Mutations in a nanobody against a Lentilactobacillus GspF domain protein

The target is a type II secretion system protein GspF domain-containing protein from Lentilactobacillus.

Target sequence: MATQAEFFNTLANLLKSGFSLTAALKFMAETDNHLKKGVVQIMKSLETGSDFSRAVRPLIDTQAYYQLMIAETHGSLKMFYGS

Starting nanobody, numbered sequentially along the chain: EVQLVESGGGLVQPGGSLRLSCAASGRTFSDYNMAWFRQAPGQEREFVAGIRAFSSRPLYADSVRGRFTNSRDNSKNTLYLQMNSLRAEDTAVYYCAALGGLLSSRIRNPRYYDYWGQGTLVTVSS

Predicted structure:
Amino acid sequence: MATQAEFFNTLANLLKSGFSLTAALKFMAETDNHLKKGVVQIMKSLETGSDFSRAVRPLIDTQAYYQLMIAETHGSLKMFYGS
Amino acid sequence: EVQLVESGGGLVQPGGSLRLSCAASGRTFSDYNMAWFRQAPGQEREFVAGIRAFSSRPLYADSVRGRFTNSRDNSKNTLYLQMNSLRAEDTAVYYCAALGGLLSSRIRNPRYYDYWGQGTLVTVSS
Repeated sequence: MATQAEFFNTLANLLKSGFSLTAALKFMAETDNHLKKGVVQIMKSLETGSDFSRAVRPLIDTQAYYQLMIAETHGSLKMFYGS
Repeated sequence: EVQLVESGGGLVQPGGSLRLSCAASGRTFSDYNMAWFRQAPGQEREFVAGIRAFSSRPLYADSVRGRFTNSRDNSKNTLYLQMNSLRAEDTAVYYCAALGGLLSSRIRNPRYYDYWGQGTLVTVSS
């Protein structure tokens, strides 16, 4: 199963359950599974000021990266997470 | 959506201090990069200070570093700006603004902010 799909599915489910984005990522970073190390690195990158698309770049393919960048630029990030 | 209301502006002499507050209501405050901008007459809005959604470390414009302290209290949905050693050039309308937490690299650029308060006037004059 692709790590990209599992990351976004897990994040989307937490957001649908009422977590804030910051709480969801923190929960994933504290959960002892195969996503943990990647999410910890994502959170460190976000803490230093990187946009979400760059922070998640190591986990996603080029198409997903550009789609996320476009959504960030046009304020459509909610639409990206929902798909 | 987020609604922002600034308070704490006023008239103060050079060297004085003021503390601005920004009360936020609406969606999850902790998911937003929060910043203070200011605008003097005839000028564009300029970044003053900010705190990213995923960081506790505040950022400052060079012109205010060491004089202003920016902080946020997520439990009270409030952003604060303590302004010390005020100068005439600090005279401006100060705005609180919120930027989605995913766009942290853009925290200094007012063009990307979705939500703005109505502003609070700070006048520094002898």

Nothing here is measured in an assay; every structure and every effect on binding is a model's prediction.

1. What L102F and S104E do, in essence, is reduce predicted binding. In the nanobody's CDR3, L102 packs against target L21, F52 and L77, while the backbone of S104 hydrogen-bonds to target D51. The mutant has no reliable pose. Phenylalanine may crowd the hydrophobic patch, and glutamate may repel D51. The starting design remains the parent.

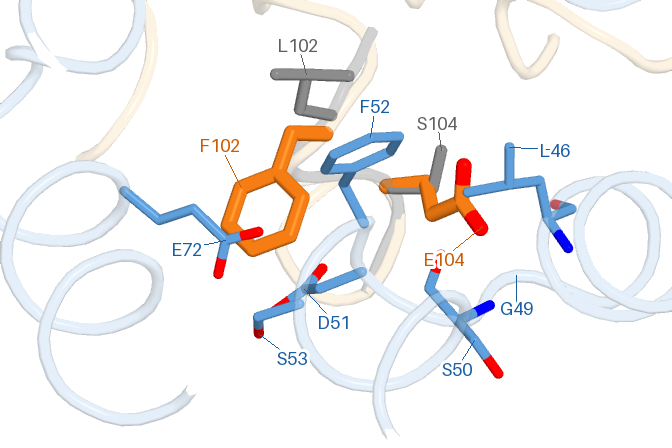
L102F and S104E overlaid on the parent's pose near target G49, D51 and F52, with old side chains gray, new ones orange and target residues blue. The close-ups each come from a single predicted structure, whose polar contacts are dashed; the text goes by what most predictions agree on, which may be fewer bonds.

2. F54I, S55G, G100S and S104G together are predicted to improve binding. In CDR2, I54 keeps the contacts with target T22 and L46, trades L21 and L25 for E47, and leaves G55 only grazing E47. G104 retains the backbone bond to target D51, while S100 makes no stable contact. Nanobody D31 gains a hydrogen bond to target S20, and R106 one to the target E72 backbone, although S30 loses its bond to target T22. Smaller side chains may let the loops settle better. This mutant becomes the parent.

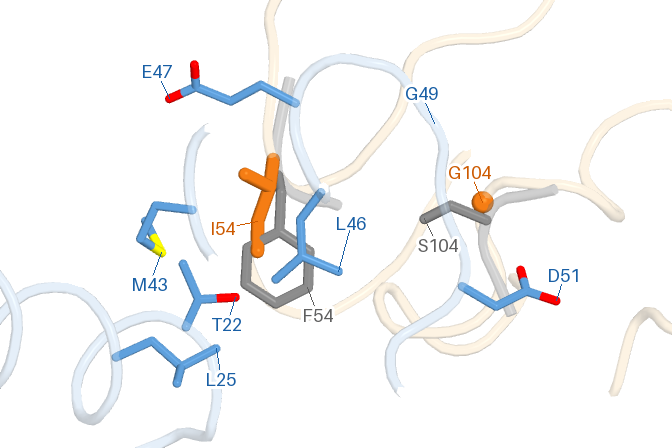
F54I and S104G with target T22, L46, E47, G49 and D51.

3. Relative to the parent, I54K and G104E greatly weaken the predicted association. No dependable pose emerges. Lysine puts a charge where isoleucine packs against target T22, L46 and E47, and glutamate again brings an acid close to target D51. Either could be costly, and neither is kept.

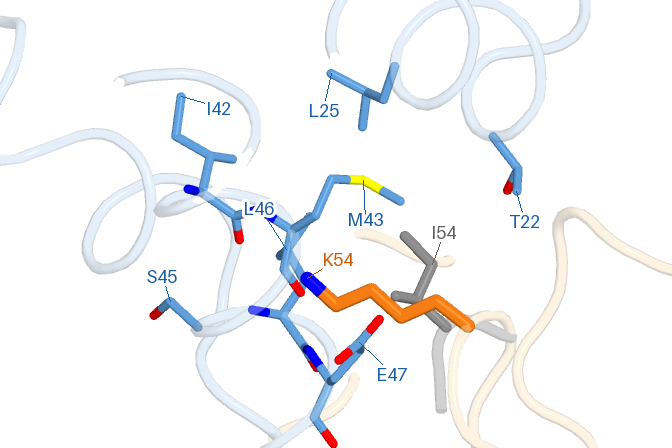
I54K overlaid on the parent's pose near target T22, L46 and E47.

4. The net effect of D31Y, R52L, G55L and S105M is a sharp fall in predicted binding. In the parent, CDR1 residue D31 hydrogen-bonds to target S20, L21 and T22, R52 rests on target G49, and S105 bonds to target G49 and D51. The mutant cannot be placed with confidence, plausibly because less polar side chains dismantle these networks. The parent stands.

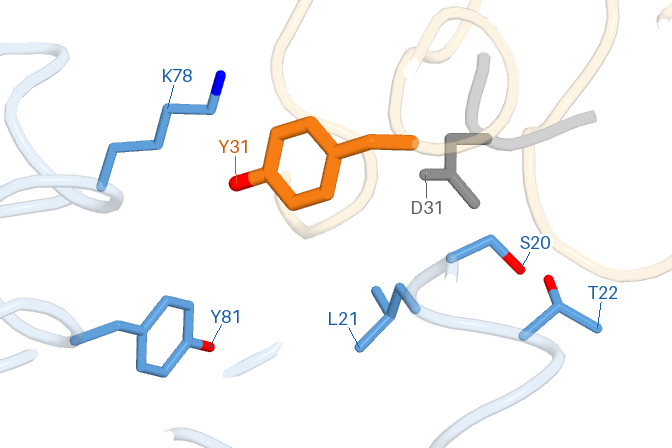
D31Y with target S20, L21 and T22.

5. S30R and L103P are predicted to weaken binding. Nanobody S30 only brushes target S20 and T22, whereas L103 packs against target E72. The new pose is uncertain, but proline could distort the CDR3 backbone between L102 and G104, both of which hydrogen-bond to the target. The pair is discarded.

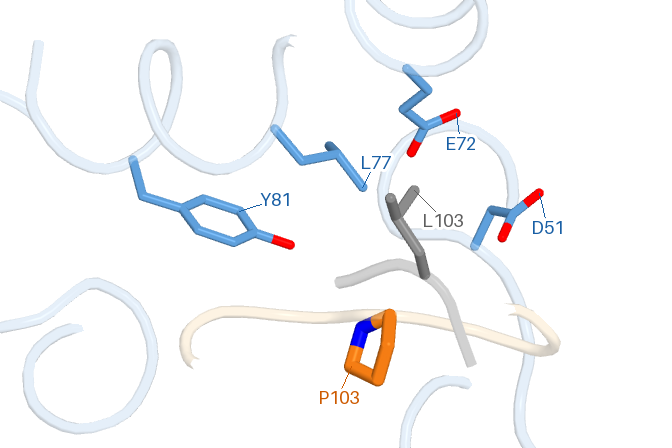
L103P with target D51, E72 and L77.

6. Compared with the parent, I54T and G104S make the modelled association much weaker, and no reliable pose is found. Threonine offers less hydrophobic surface to target L46 than isoleucine does. Because the starting design accommodates S104 beside target D51, I54T is the likelier cause, though it is not tested alone. Neither is retained.

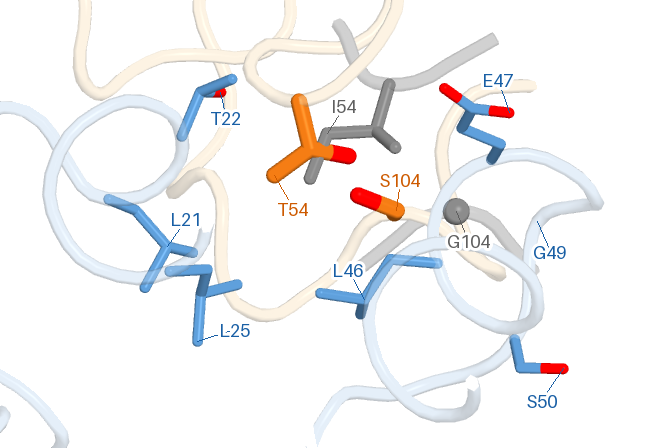
I54T and G104S with target T22, L46, E47 and G49.

7. What T28Q, I54L, L102I and R106Y do is reduce predicted binding substantially. They replace nanobody T28 against target S20, reshape two hydrophobic contacts, and remove the charge through which R106 pairs with target D51. Without a trustworthy pose, the loss cannot be apportioned. The parent is unchanged.

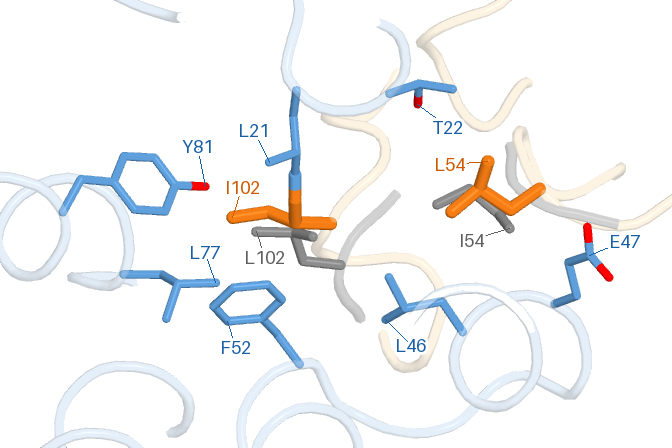
L102I and I54L with target L21, L46, F52 and L77.

8. G55Y and S105H are expected to weaken binding greatly. Nanobody G55 sits just off target E47, and S105 uses both its backbone and its hydroxyl to engage target D51. The mutant has no credible pose; rings may simply be too large for these sites. Both are dropped.

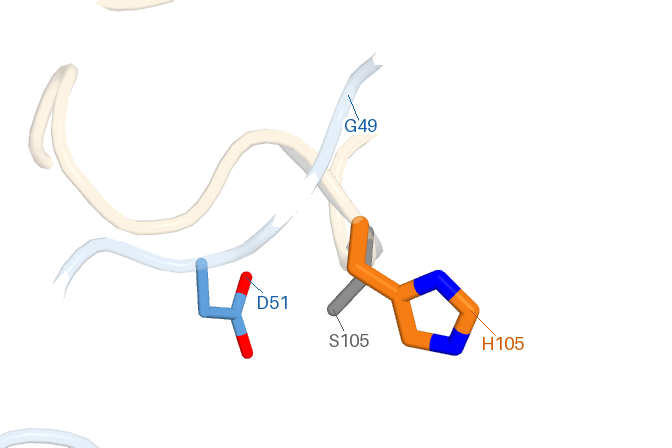
S105H with target G49 and D51.

9. Relative to the parent, I54F, L102I, L103I and N109D leave the predicted association about the same. F54 spreads onto target L21, L25 and M43, but I102 loses target L21, I103 scarcely reaches the target, and D109 makes no steady contact. Nanobody S30 regains its hydrogen bond, while D31 and R106 each lose one. Gains and losses may cancel, and the parent is retained.

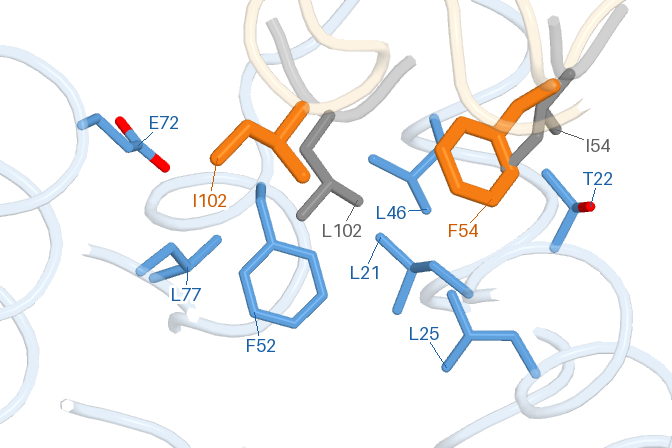
L102I and I54F with target L21, L25, L46, F52 and L77.

10. In essence, I54F and L102G lower predicted binding. F54 again reaches target L21 and L25. G102 preserves the backbone bond to target F52 but gives up all packing against L21, F52 and L77. Since the previous mutant also carries F54 and holds level, the missing side chain at 102 is the probable cause. The pair is not kept.

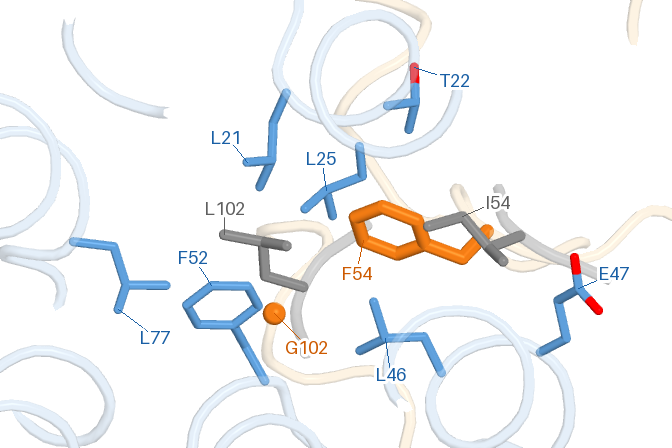
I54F and L102G with target L21, L25, F52 and L77.

11. L102M and S105K weaken binding in the prediction. Methionine is hydrophobic but more flexible than the leucine lying against target F52 and L77. Lysine could in principle pair with target D51, yet may be too long to replace serine's close hydrogen bond. The pose is unresolved, and the parent stays.

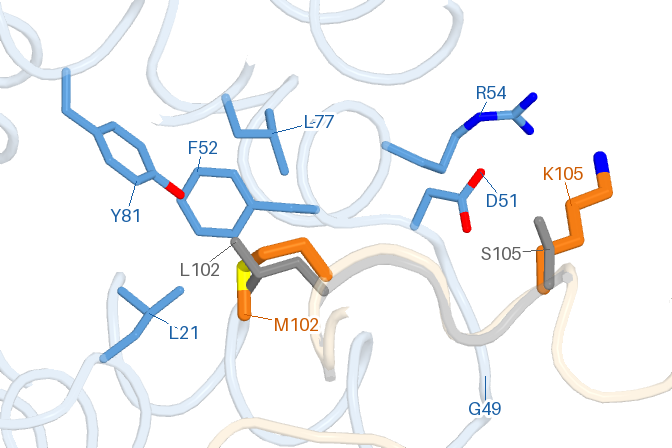
L102M and S105K with target L21, D51, F52 and L77.

12. Against the parent, I54W and R106I weaken the computed association markedly, leaving no dependable pose. Tryptophan may exceed the space beside target L46, although phenylalanine fits there. Isoleucine at 106 can supply neither the salt bridge to target D51 nor arginine's bond to the target E72 backbone. Both are set aside.

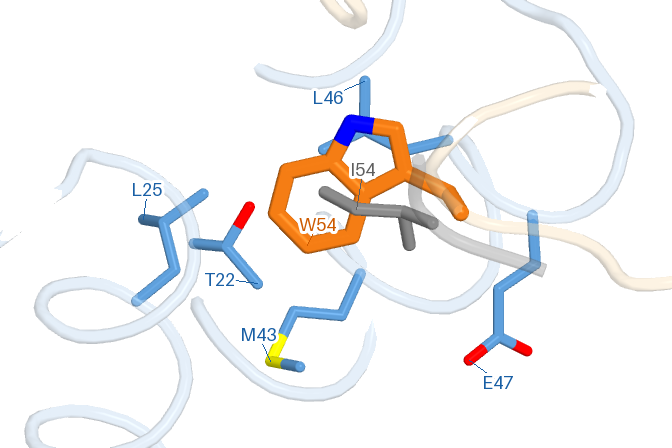
I54W with target T22, L25, L46 and E47.

13. The effect of L102N and G104L is a large drop in predicted binding. Asparagine brings a polar amide to the hydrophobic patch of target L21, F52 and L77, and leucine adds bulk where the nanobody backbone meets target D51. Both are plausible liabilities, though the mutant cannot be placed reliably. The parent is kept.

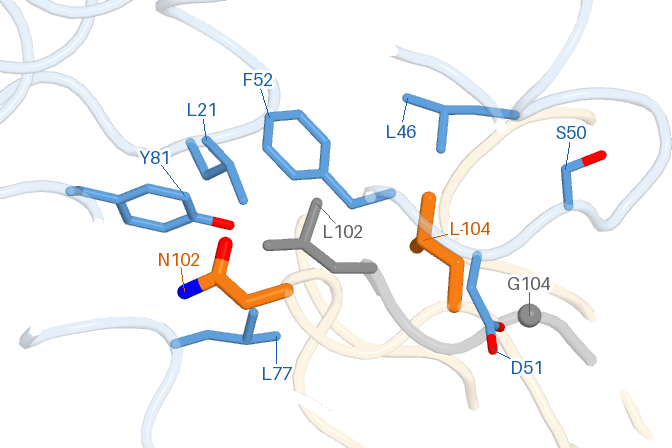
L102N and G104L overlaid on the parent's pose near target L21, D51, F52 and L77.

14. R27H and R106K have little effect on predicted binding. Neither residue at nanobody position 27 makes steady contact. K106 preserves the salt bridge to target D51, as its positive charge would suggest, but not the bond to the target E72 backbone. Nanobody D31 also loses bonds to target S20 and T22. The parent is not replaced.

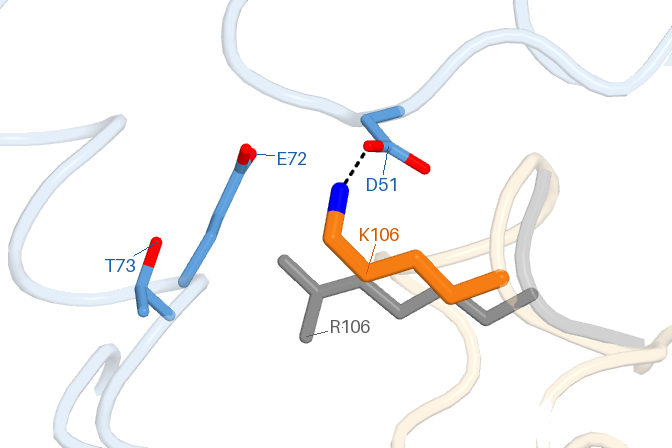
R106K with target D51, E72 and T73.

15. Relative to the parent, G101L and L103R strengthen the predicted association. L101 packs against target L21, where glycine made no stable contact. R103 exchanges leucine's packing on target E72 for hydrogen bonds to the backbone of E72 and T73, whose carbonyls would suit arginine. The nanobody S30 backbone now bonds to target T22. The gain comes despite losing the L102 contact with target L21, the D31 bond to target S20 and the R106 salt bridge. This mutant becomes the parent.

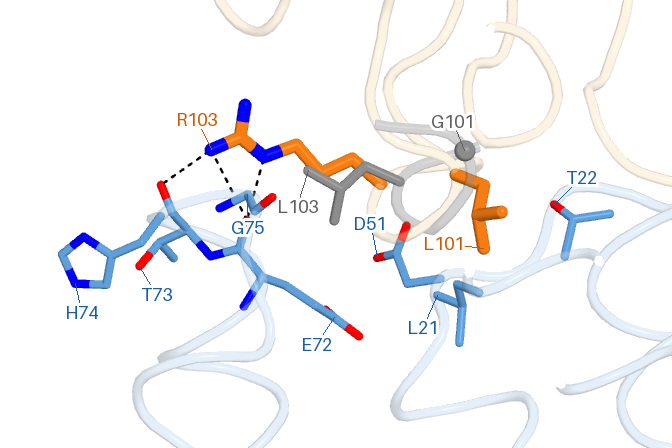
L103R and G101L with target L21, E72 and T73.

16. What L101F and L102I do is reduce predicted binding. F101 extends from target L21 to T22, L25, L46 and F52, while I102 keeps its hold on target F52 and L77 and adds E72, G75 and S76. These broader contacts do not explain the loss. Both leucines are retained.

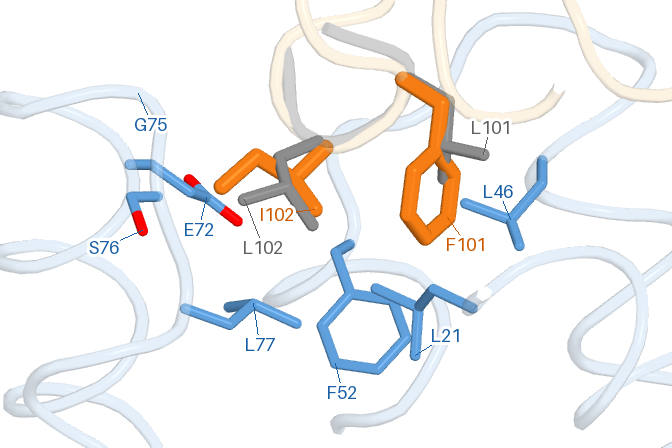
L102I and L101F with target L21, L46, F52 and L77.

17. T28S, S30L, R52S and I54V are predicted to weaken binding severely. S28 loses most of threonine's contact with target S20, and S52 no longer rests on target G49. V54 meets target M43, L46 and E47, as isoleucine does in this parent, and L30 adds packing on target T22. The three shortened side chains may together leave the interface too loose. None is carried forward.

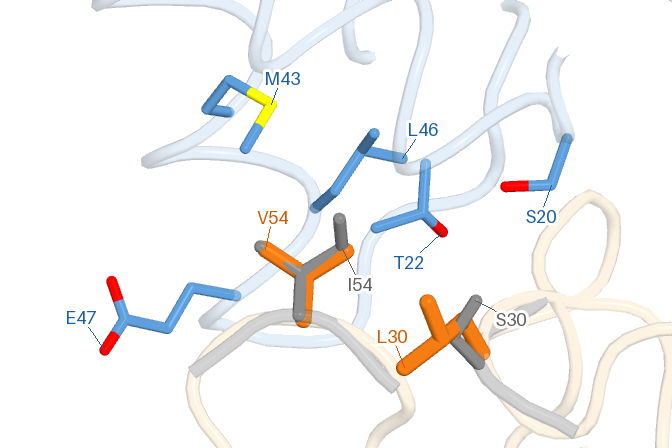
I54V and S30L with target T22, M43, L46 and E47.

18. Compared with the parent, L102Y and R103N greatly weaken the modelled association, and the pose becomes uncertain. Tyrosine brings bulk and a hydroxyl to target F52 and L77, while asparagine is probably too short to reproduce arginine's bonds to the target E72 and T73 backbone. The parent stands.

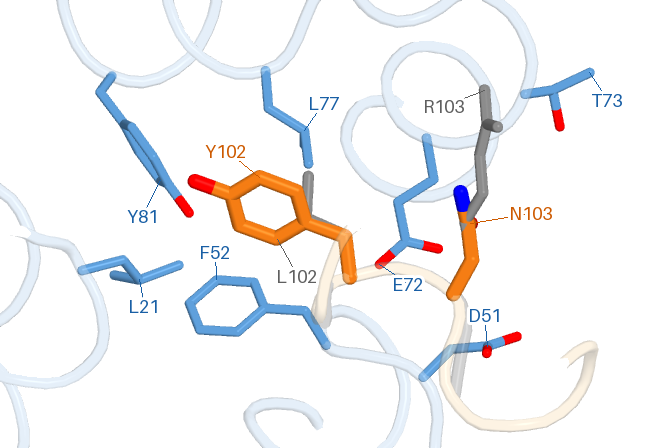
L102Y and R103N with target F52, E72, T73 and L77.

19. R27I and S30L, taken together, boost predicted binding. I27 makes no steady contact, like the arginine before it, and L30 keeps the backbone bond to target T22. The new contacts lie in CDR3, where S100 packs on target G75 and bonds to its backbone, and L102 reaches target E72. Removing a positive charge that lies near target K78 in the starting design may help, but the local contacts do not explain the gain. Both mutations are kept.

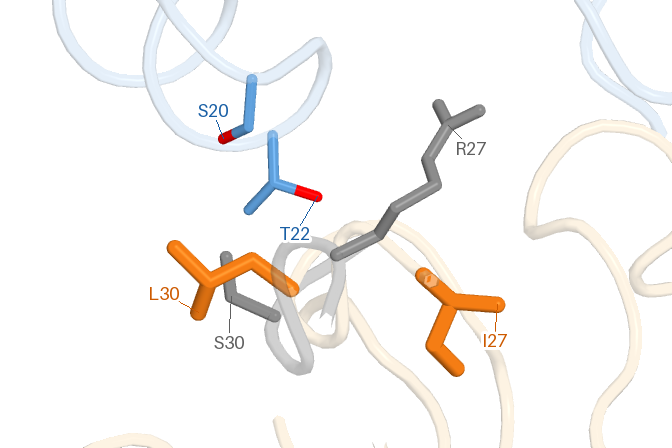
S30L and R27I with target S20 and T22.

Mutant 19 is the best design overall, carrying R27I, S30L, F54I, S55G, G100S, G101L, L103R and S104G. It is predicted to bind far better than the starting nanobody, with moderate confidence in the modelled interface.

Final sequence: EVQLVESGGGLVQPGGSLRLSCAASGITFLDYNMAWFRQAPGQEREFVAGIRAIGSRPLYADSVRGRFTNSRDNSKNTLYLQMNSLRAEDTAVYYCAALSLLRGSRIRNPRYYDYWGQGTLVTVSS

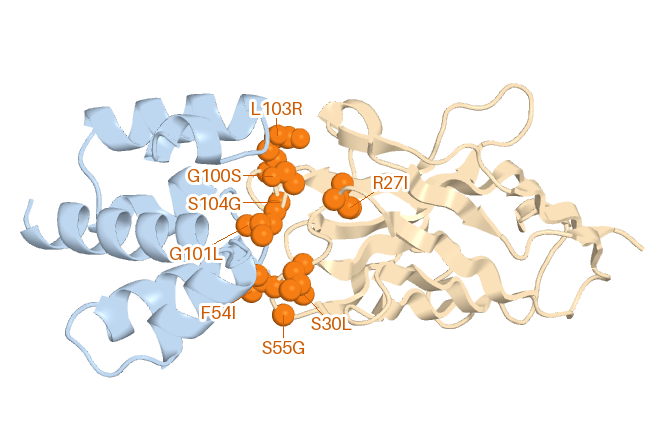
The final complex, with the target pale blue, the nanobody pale orange and side chains that differ from the start as orange spheres.

The predictions favor hydrophobic contacts of moderate size framed by hydrogen bonds, though every mutant combines several changes and single preferences remain inferences. Target L21, F52 and L77 are best served by leucines at nanobody positions 101 and 102. Target M43, L46 and E47 suit isoleucine at 54, with phenylalanine tolerated. Around these, the favored design uses D31 against target S20 to T22, T28 against target S20, R52 against target G49, S100 against target G75 and R103 against the target E72 backbone. Small residues at 104 and 105, glycine and serine, let CDR3 bond closely to target G49 and D51. A positive residue at 106 accompanies every improvement, although its salt bridge appears dispensable.

The predictions disfavor glycine, polar or aromatic residues at 102, lysine, threonine or tryptophan at 54, acid or bulk at 104, large side chains at 55 and 105, and proline at 103. They also give no reason to pursue extra contact for its own sake, since broader packing can accompany weaker predicted binding.